Student: The target is a bacterial hemerythrin-like domain-containing protein, possibly just one domain of it, and the binder is a 69-residue minibinder.

Target sequence: MADFDTLYEQNHRIGEMANVLSFLIKDRQMCDADITCKLFFQYVNAVNEHLDLEERTLYKPLLTHSATRKLAENFLGGSAEIKRVFKQYVRHWCKNNELHIKDHQEFLDDTNKMFELIWNRIVDESEKLYPAVKKAEARAA

Starting binder: SEEQARRFQQVLDAIEAGDEEAAIVHLARVAGPNENGEYPYSDEMVEYLIERLPDPGVADIFRDLLAER

Computed backbone of the complex, before any changes:
């Protein structure tokens, strides 16, 4: 049984962390601040934990029905893509658990693209994934 | 110090003005370490500012960050 209260809470917190980070990173000096680095890694960890929880709890009932199999496969593919993008992003911008920003504008552009990717995922989860899981779980009950 | 008081007041002024971006940036400066790795504002002083943030989700984020100091 999926825990939608936890999933919604994670999505809200992830959105709030991105909002706070988006304000902090506009200030080049703030990008070097310890608090910005801590929040940045909390964000990355929160997204990974959220996707992992979904992978453990949401997809089995969708994958067993032909009507919802494609939806589940698309969201699982999206989850894998987000994890891949995060790995590449962290490898590029982070060293020794610290942000290493050589080009602030490039960092802002890359980071805003990542925030948009996650935001679009959160919206798609709420509008498409979670309703489909709720319907599938109601049918099995 | 006078600069410490000014930075603290900047957070309050931004909150009163409804300027969430400024409040967040100023609070992050107050909550973080200085160049010497020291925390010039006590946990109690930072919590006072956090309690005045209008968005409870943002306040919770700063509480978690404060707990890691």
């Amino acid at each position: 049984m999926a825990d939608f209260d936890t999933l919604y809470e994670q999505n809200h917190r992830i959105g709030e962390m991105a909002n706070v980070l988006s304000f902090l990173i506009k200030d080049r000096q703030m990008c070097d601040a310890d608090i910005t680095c801590k929040l940045f890694f909390q964000y990355v960890n929160a997204v990974n934990e959220h996707l992992d929880l979904e992978e453990r709890t949401l997809y089995k009932p969708l994958l067993t029905h032909s009507a919802t199999r494609k939806l589940a496969e698309n969201f699982l593919g999206g989850s894998a893509e987000i994890k891949r993008v995060f790995k590449q992003y962290v490898r590029h911008w982070c060293k020794n658990n610290e942000l290493h920003i050589k080009d602030h504008q490039e960092f802002l552009d890359d980071t805003n693209k990542m925030f948009e990717l996650i935001w679009n995922r959160i919206v798609d989860e709420s509008e498409k994934l979670y309703p489909a899981v709720k319907k599938a779980e109601a049918r099995a009950a | 110090s006078e600069e410490q008081a000014r930075r603290f007041q900047q957070v309050l002024d931004a909150i009163e003005a409804g300027d969430e971006e400024a409040a967040i940036v100023h609070l992050a400066r107050v909550a973080g370490p200085n160049e010497n790795g020291e925390y010039p504002y006590s946990d109690e002083m930072v919590e006072y500012l956090i309690e005045r943030l209008p968005d409870p989700g943002v306040a919770d984020i700063f509480r978690d960050l404060l707990a890691e100091r």

What is the site like?

Tutor: It is mostly helical, with hydrophobic target residues such as M17, V20, F23, L24, M30, I35 and L39 among charged ones such as R13, E16, D27, D34 and K38. The binder meets it mainly with helices 2 and 4. All the structures and outcomes here come from computation, not experiment.

Student: Does G to H at position 57, with V to F at position 58, undermine what the starting design does well?

Tutor: Yes, predicted binding worsens. In helix 4, G57 only grazes target E16, whereas H57 packs against E16 and hydrogen-bonds to target H12. F58 reaches beyond target V20 to N19 and F23, but binder I24 loses V20. The bulk may disturb the fit despite the added contacts.

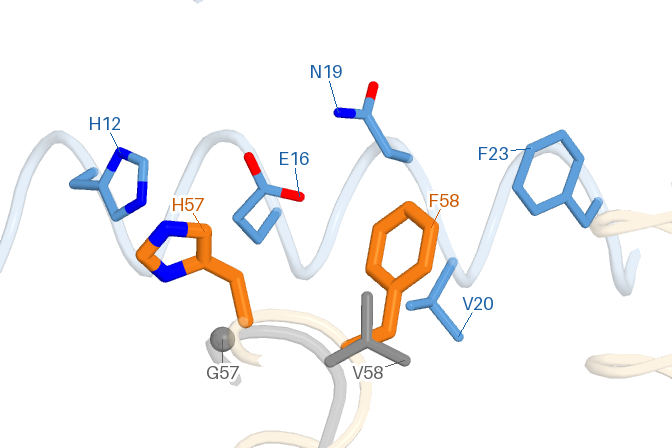
G to H at position 57 and V to F at position 58 are shown by target H12, E16, N19, V20 and F23, with old side chains gray, new ones orange and target residues blue. Only one of the repeated predictions is pictured each time, with dashes for its possible hydrogen bonds; only those that persist from model to model count as bonds in the text.

Student: Does F to P at position 62 leave binding intact?

Tutor: No, it severely impairs predicted binding. F62 rests against target I35, while the variant has no reliable placement. Proline lacks a backbone hydrogen-bond donor and probably disrupts helix 4.

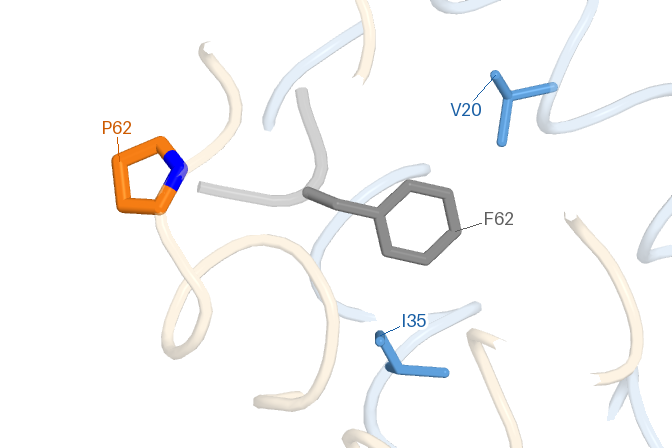
F to P at position 62 is overlaid on the earlier pose, beside target V20 and I35.

Student: Would I to M at position 24, with A to G at position 31, mature affinity?

Tutor: No, predicted affinity falls sharply. In helix 2, I24 covers target V20, F23 and L24, but methionine misses L24. G31 gives up alanine's faint touch on target I35, and binder E68 loses its hydrogen bond to target Q42. Glycine may also loosen the helix, though this pair cannot separate the effects.

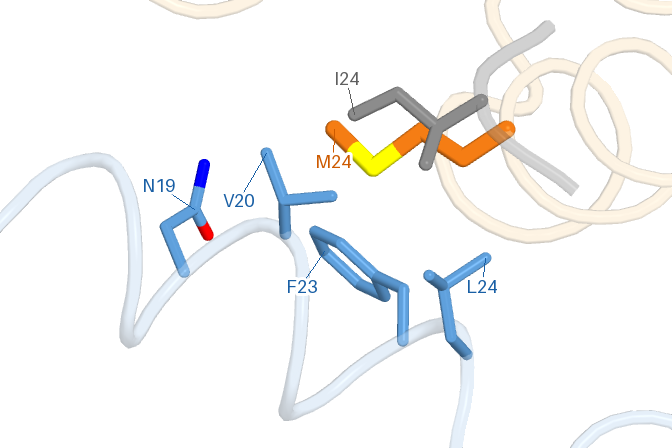
I to M at position 24 is shown with target N19, V20, F23 and L24.

Student: Does Y to F at position 39 undermine the interface?

Tutor: No, it is predicted to keep pace. This loop tyrosine only brushes target K38, and phenylalanine makes no lasting contact, so the hydroxyl seems to matter little in this design. A tie is not carried forward.

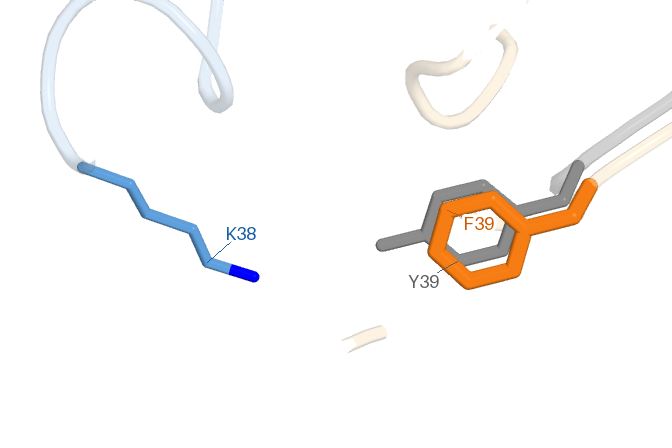
Y to F at position 39 is shown beside target K38.

Student: Does binding survive E to I at position 21?

Tutor: No, it is predicted to suffer badly. E21, in helix 2, lies against target F23 and forms a salt bridge with target K26. With isoleucine, no dependable pose emerges, which suggests this position needs a polar side chain.

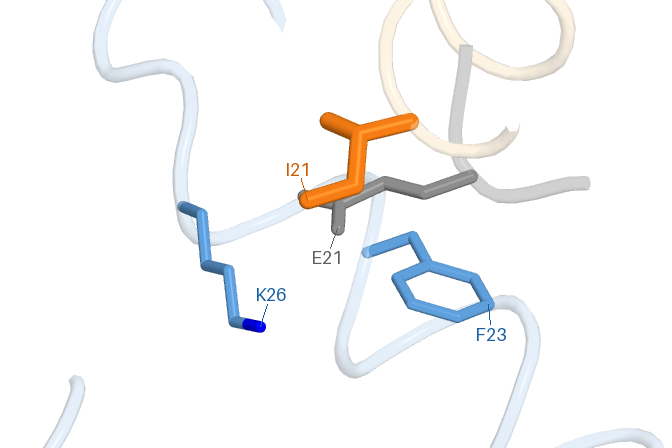
E to I at position 21 is shown with target F23 and K26.

Student: Would L to Q at position 65 count as affinity-maturing?

Tutor: No, it erodes computed affinity. From helix 4, L65 packs against target I35, K38 and L39. Glutamine keeps only I35 of these and hydrogen-bonds to target Q42, while binder P33 loses target D34. The new bond apparently cannot repay the lost hydrophobic packing.

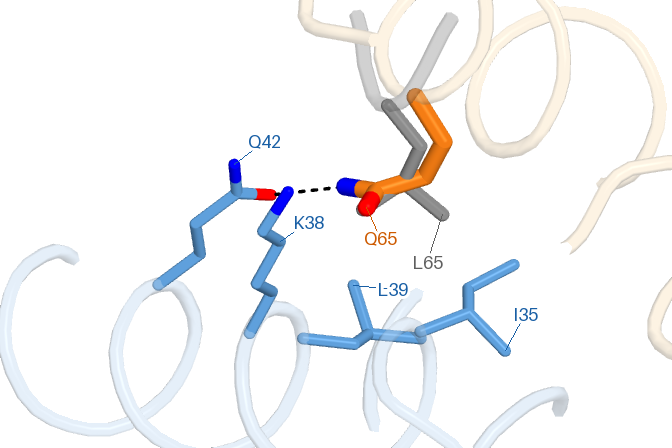
L to Q at position 65 is shown among target I35, K38, L39 and Q42.

Student: Do G to F at position 57 and D to E at position 64 undercut the design?

Tutor: Yes, modelled binding weakens. F57 adds packing against target H12 and E16, E64 preserves the salt bridge to target R13, and binder A28 loses target I35. Both variants with a ring at position 57 fare worse, so bulk there is suspect, though neither isolates it.

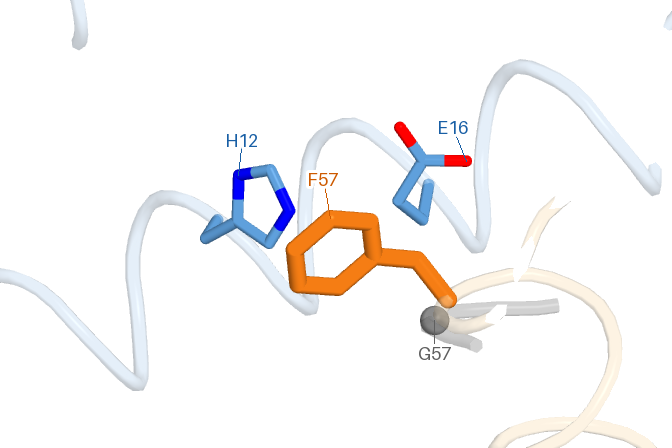
G to F at position 57 is shown with target H12 and E16.

Student: Do E to Q at position 21 and A to T at position 23 leave binding intact?

Tutor: Yes, and they improve it in the prediction, making this the best design so far. Q21 trades the salt bridge with target K26 for packing, stays against target F23 and hydrogen-bonds to its backbone. Binder position 23, also in helix 2, has no stable contact before or after. Other contacts come and go along both helices, and neither mutation can take sole credit.

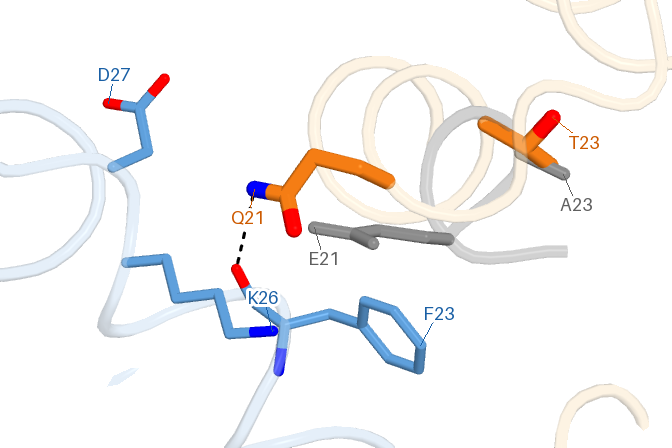
E to Q at position 21 and A to T at position 23 are shown with target F23, K26 and D27.

Student: With that pair carried forward, would R to Q at position 69 raise affinity?

Tutor: No, predicted affinity stays flat. The binder's terminal arginine skims target K38, and glutamine skims target I35 and K38. Neither seems engaged enough to matter, and R69 stays.

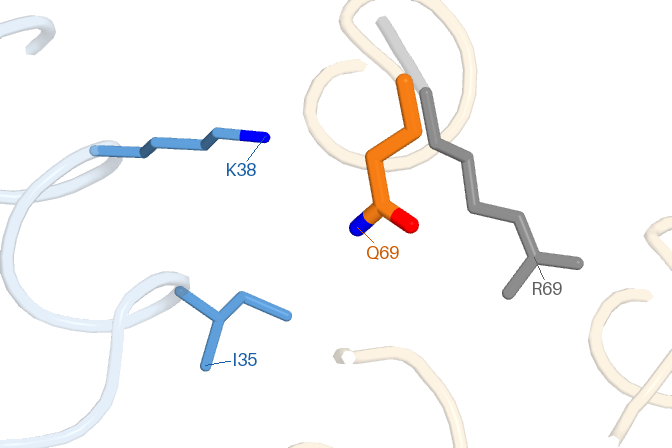
R to Q at position 69 is shown near target I35 and K38.

Student: Does I to D at position 61 undermine the best design so far?

Tutor: Yes, predicted binding is far worse. I61 extends from helix 4 against target E16, M17, V20 and L39, and the variant cannot be placed with confidence. Burying a carboxylate in this largely hydrophobic patch is probably costly.

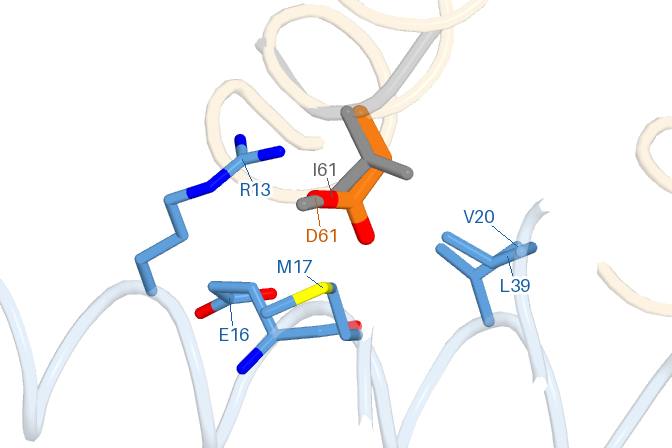
I to D at position 61 is overlaid on the earlier pose, with target R13, E16, M17, V20 and L39.

Student: Does D to R at position 55 preserve binding?

Tutor: Yes, and it strengthens modelled binding. D55, in a binder loop, holds a negative charge near the equally negative target E16. Arginine forms a salt bridge with it, plausibly turning repulsion into attraction. R55 joins the best design so far.

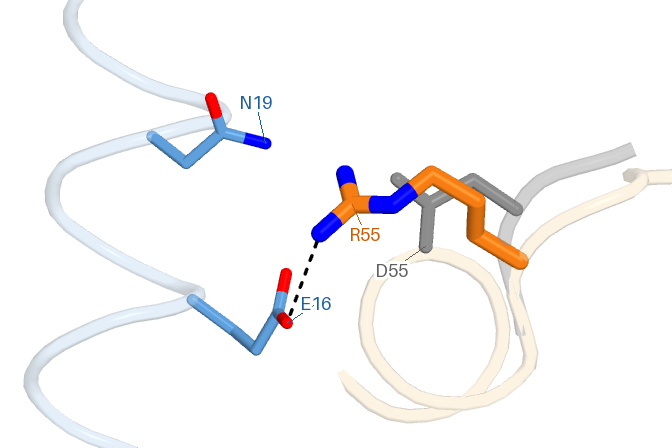
D to R at position 55 is shown with target E16 and N19.

Student: Would Q to E at position 21, with E to D at position 68, mature affinity?

Tutor: No, expected affinity is about level, and neither is kept. E21 still meets target F23 but drops the backbone hydrogen bond. The shorter D68, in helix 4, loses the hydrogen bond to target Q42, and binder I61 leaves target V20. Those bonds look dispensable, which cautions against crediting the earlier gain to Q21's bond alone.

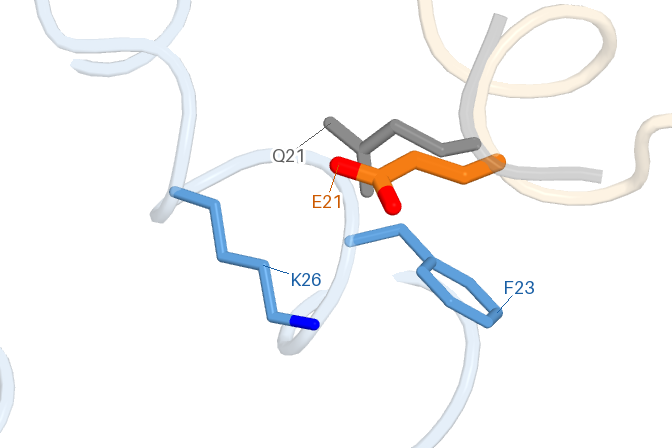
Q to E at position 21 is shown beside target F23 and K26.

Student: Does I to M at position 24, on its own, undermine what works?

Tutor: Yes, computed binding declines. Isoleucine's packing against target V20, F23 and L24 disappears, and the binder shifts. Binder E20 and Q21 leave target F23, while binder F8 finds target M30 and I35. The branched isoleucine may seat helix 2 better than flexible methionine does.

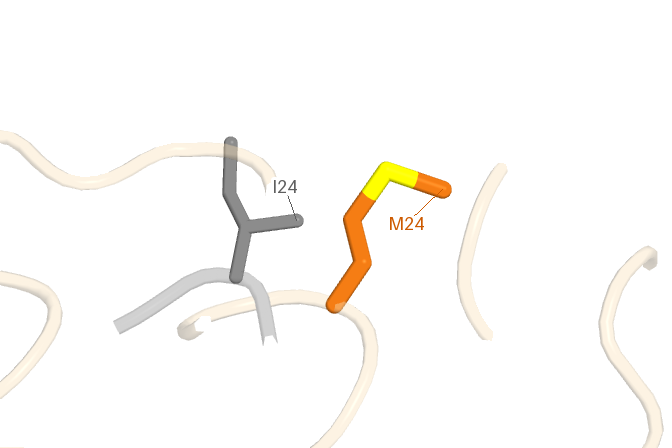
I to M at position 24 is shown with the old binder overlaid on the new pose and no target residue near enough to draw.

Student: Does Q to F at position 21 leave binding intact?

Tutor: No, the predicted loss is large. Phenylalanine packs against target F23 and K26 without glutamine's hydrogen bond, and target M30 meets binder V25 instead of A28. These contacts hardly explain the size of the drop, but as with isoleucine, a hydrophobic residue seems unsuitable here.

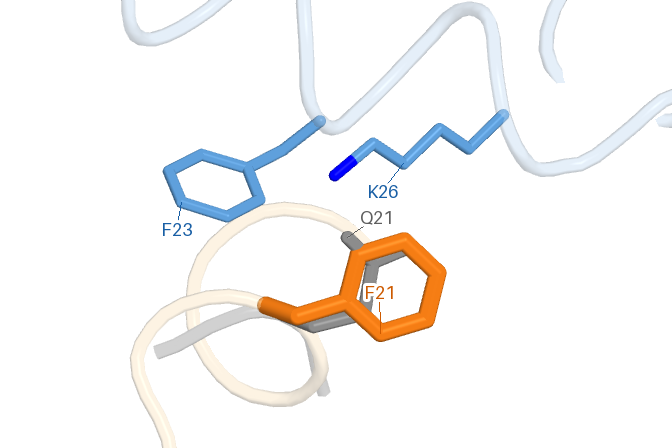
Q to F at position 21 is shown with target F23 and K26.

Student: Would A to F at position 28, with I to V at position 61, be an affinity-maturing change?

Tutor: No, modelled affinity drops steeply. A28, in helix 2, sits against target M30, and I61 against target E16, M17, V20 and L39, but the variant has no trustworthy pose. Phenylalanine may crowd its spot, valine may underfill its own, or both.

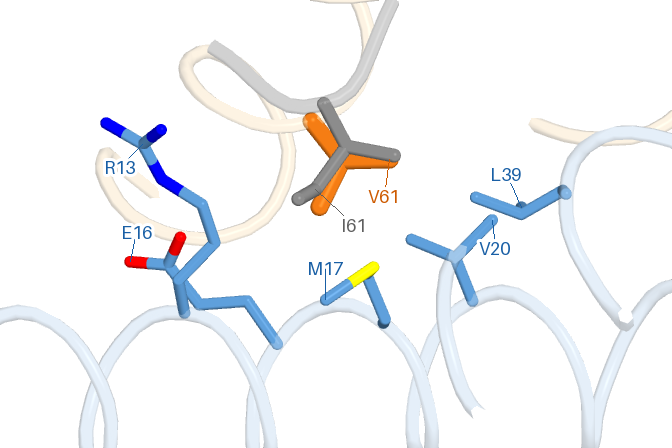
I to V at position 61 is shown among target R13, E16, M17, V20 and L39.

Student: Do Q to E at position 10 and D to E at position 64 set the design back?

Tutor: No, it keeps pace in the prediction, though neither is adopted. Position 10, in helix 1, makes no persistent target contact either way. E64, in helix 4, retains the salt bridge to target R13 and adds packing against it. Either acid seems to serve, which points toward F57 as the trouble in the earlier pairing.

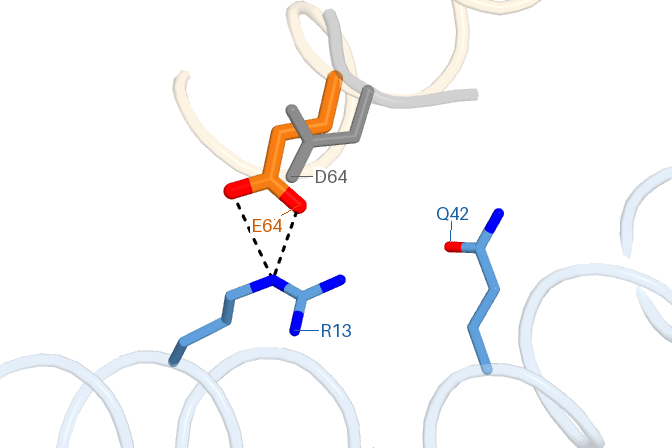
D to E at position 64 is shown with target R13 and Q42.

Student: Does binding hold up with I to Y at position 24 and I to L at position 61?

Tutor: No, it is predicted to weaken. Y24 still covers target V20, F23 and L24. L61 keeps target E16 and M17 and gains R13, but loses V20 and L39. Leucine's different branching may cost hydrophobic contact, although tyrosine could contribute too.

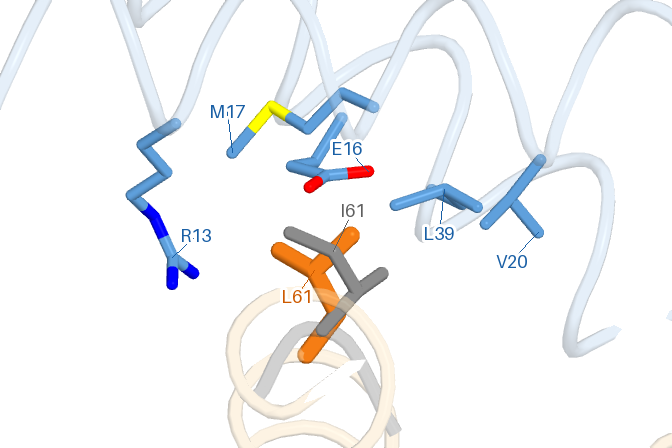
I to L at position 61 is shown among target R13, E16, M17, V20 and L39.

Student: Would P to N at position 33 mature affinity?

Tutor: Yes, predicted affinity rises, and the mutation is kept. The loop proline simply rests against target D34. Asparagine keeps that packing and adds hydrogen bonds involving both its own backbone and that of D34. Binder Y39 also bonds to D34, and binder A28 reaches target L24. This polar network seems to outweigh the loss of Q21's hydrogen bond and some packing by binder V25 and I61.

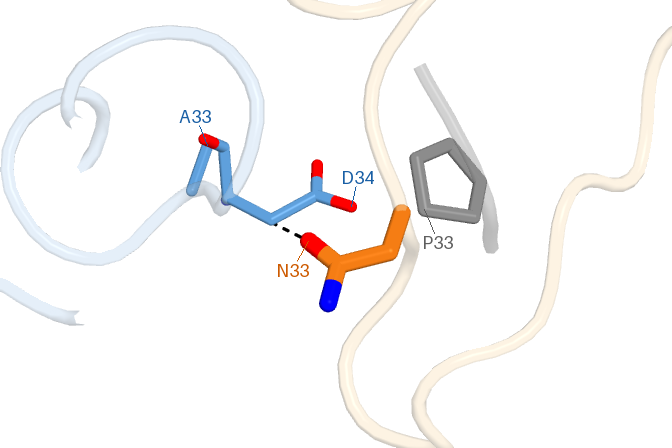
P to N at position 33 is shown beside target A33 and D34.

Student: Which design is best overall?

Tutor: The one combining E to Q at position 21, A to T at position 23, P to N at position 33 and D to R at position 55. Its predicted binding is far better than the start's, and its interface is modelled with confidence.

Final binder: SEEQARRFQQVLDAIEAGDEQATIVHLARVAGNNENGEYPYSDEMVEYLIERLPRPGVADIFRDLLAER

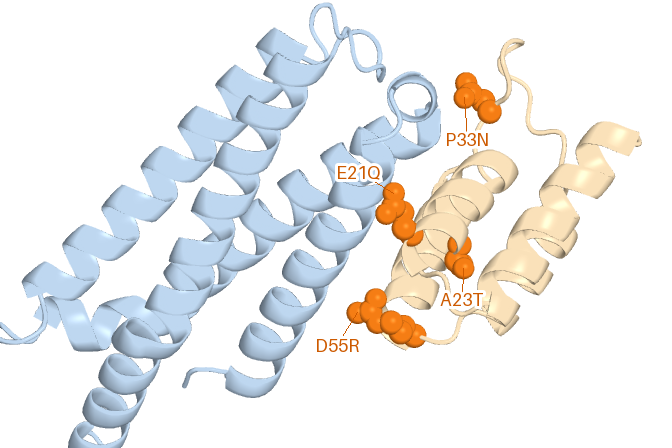
The whole final complex is shown with the target pale blue, the binder pale orange and side chains that differ from the start as orange spheres.

Student: So what does this target want from a binder?

Tutor: The predictions favor a closely fitted hydrophobic center. Binder I24 covers target V20, F23 and L24, and the small A28 meets target L24 and M30. Binder V58 and F62 lie against target V20, I61 against target M17 and L39, and L65 against target I35 and L39.

Around that center, they favor polar partners: arginine at binder position 55 for target E16, either acid at 64 for target R13, asparagine at 33 for target D34, and glutamine or glutamate at 21 beside target F23. Binder R29 also pairs with target D27, though no variant tests it.

They disfavor proline at binder position 62, aspartate at 61, glutamine at 65, methionine at 24 and hydrophobic residues at 21. Rings at 24, 28, 57 or 58, glycine at 31, and valine or leucine at 61 also look unpromising, but that evidence comes only from paired mutations.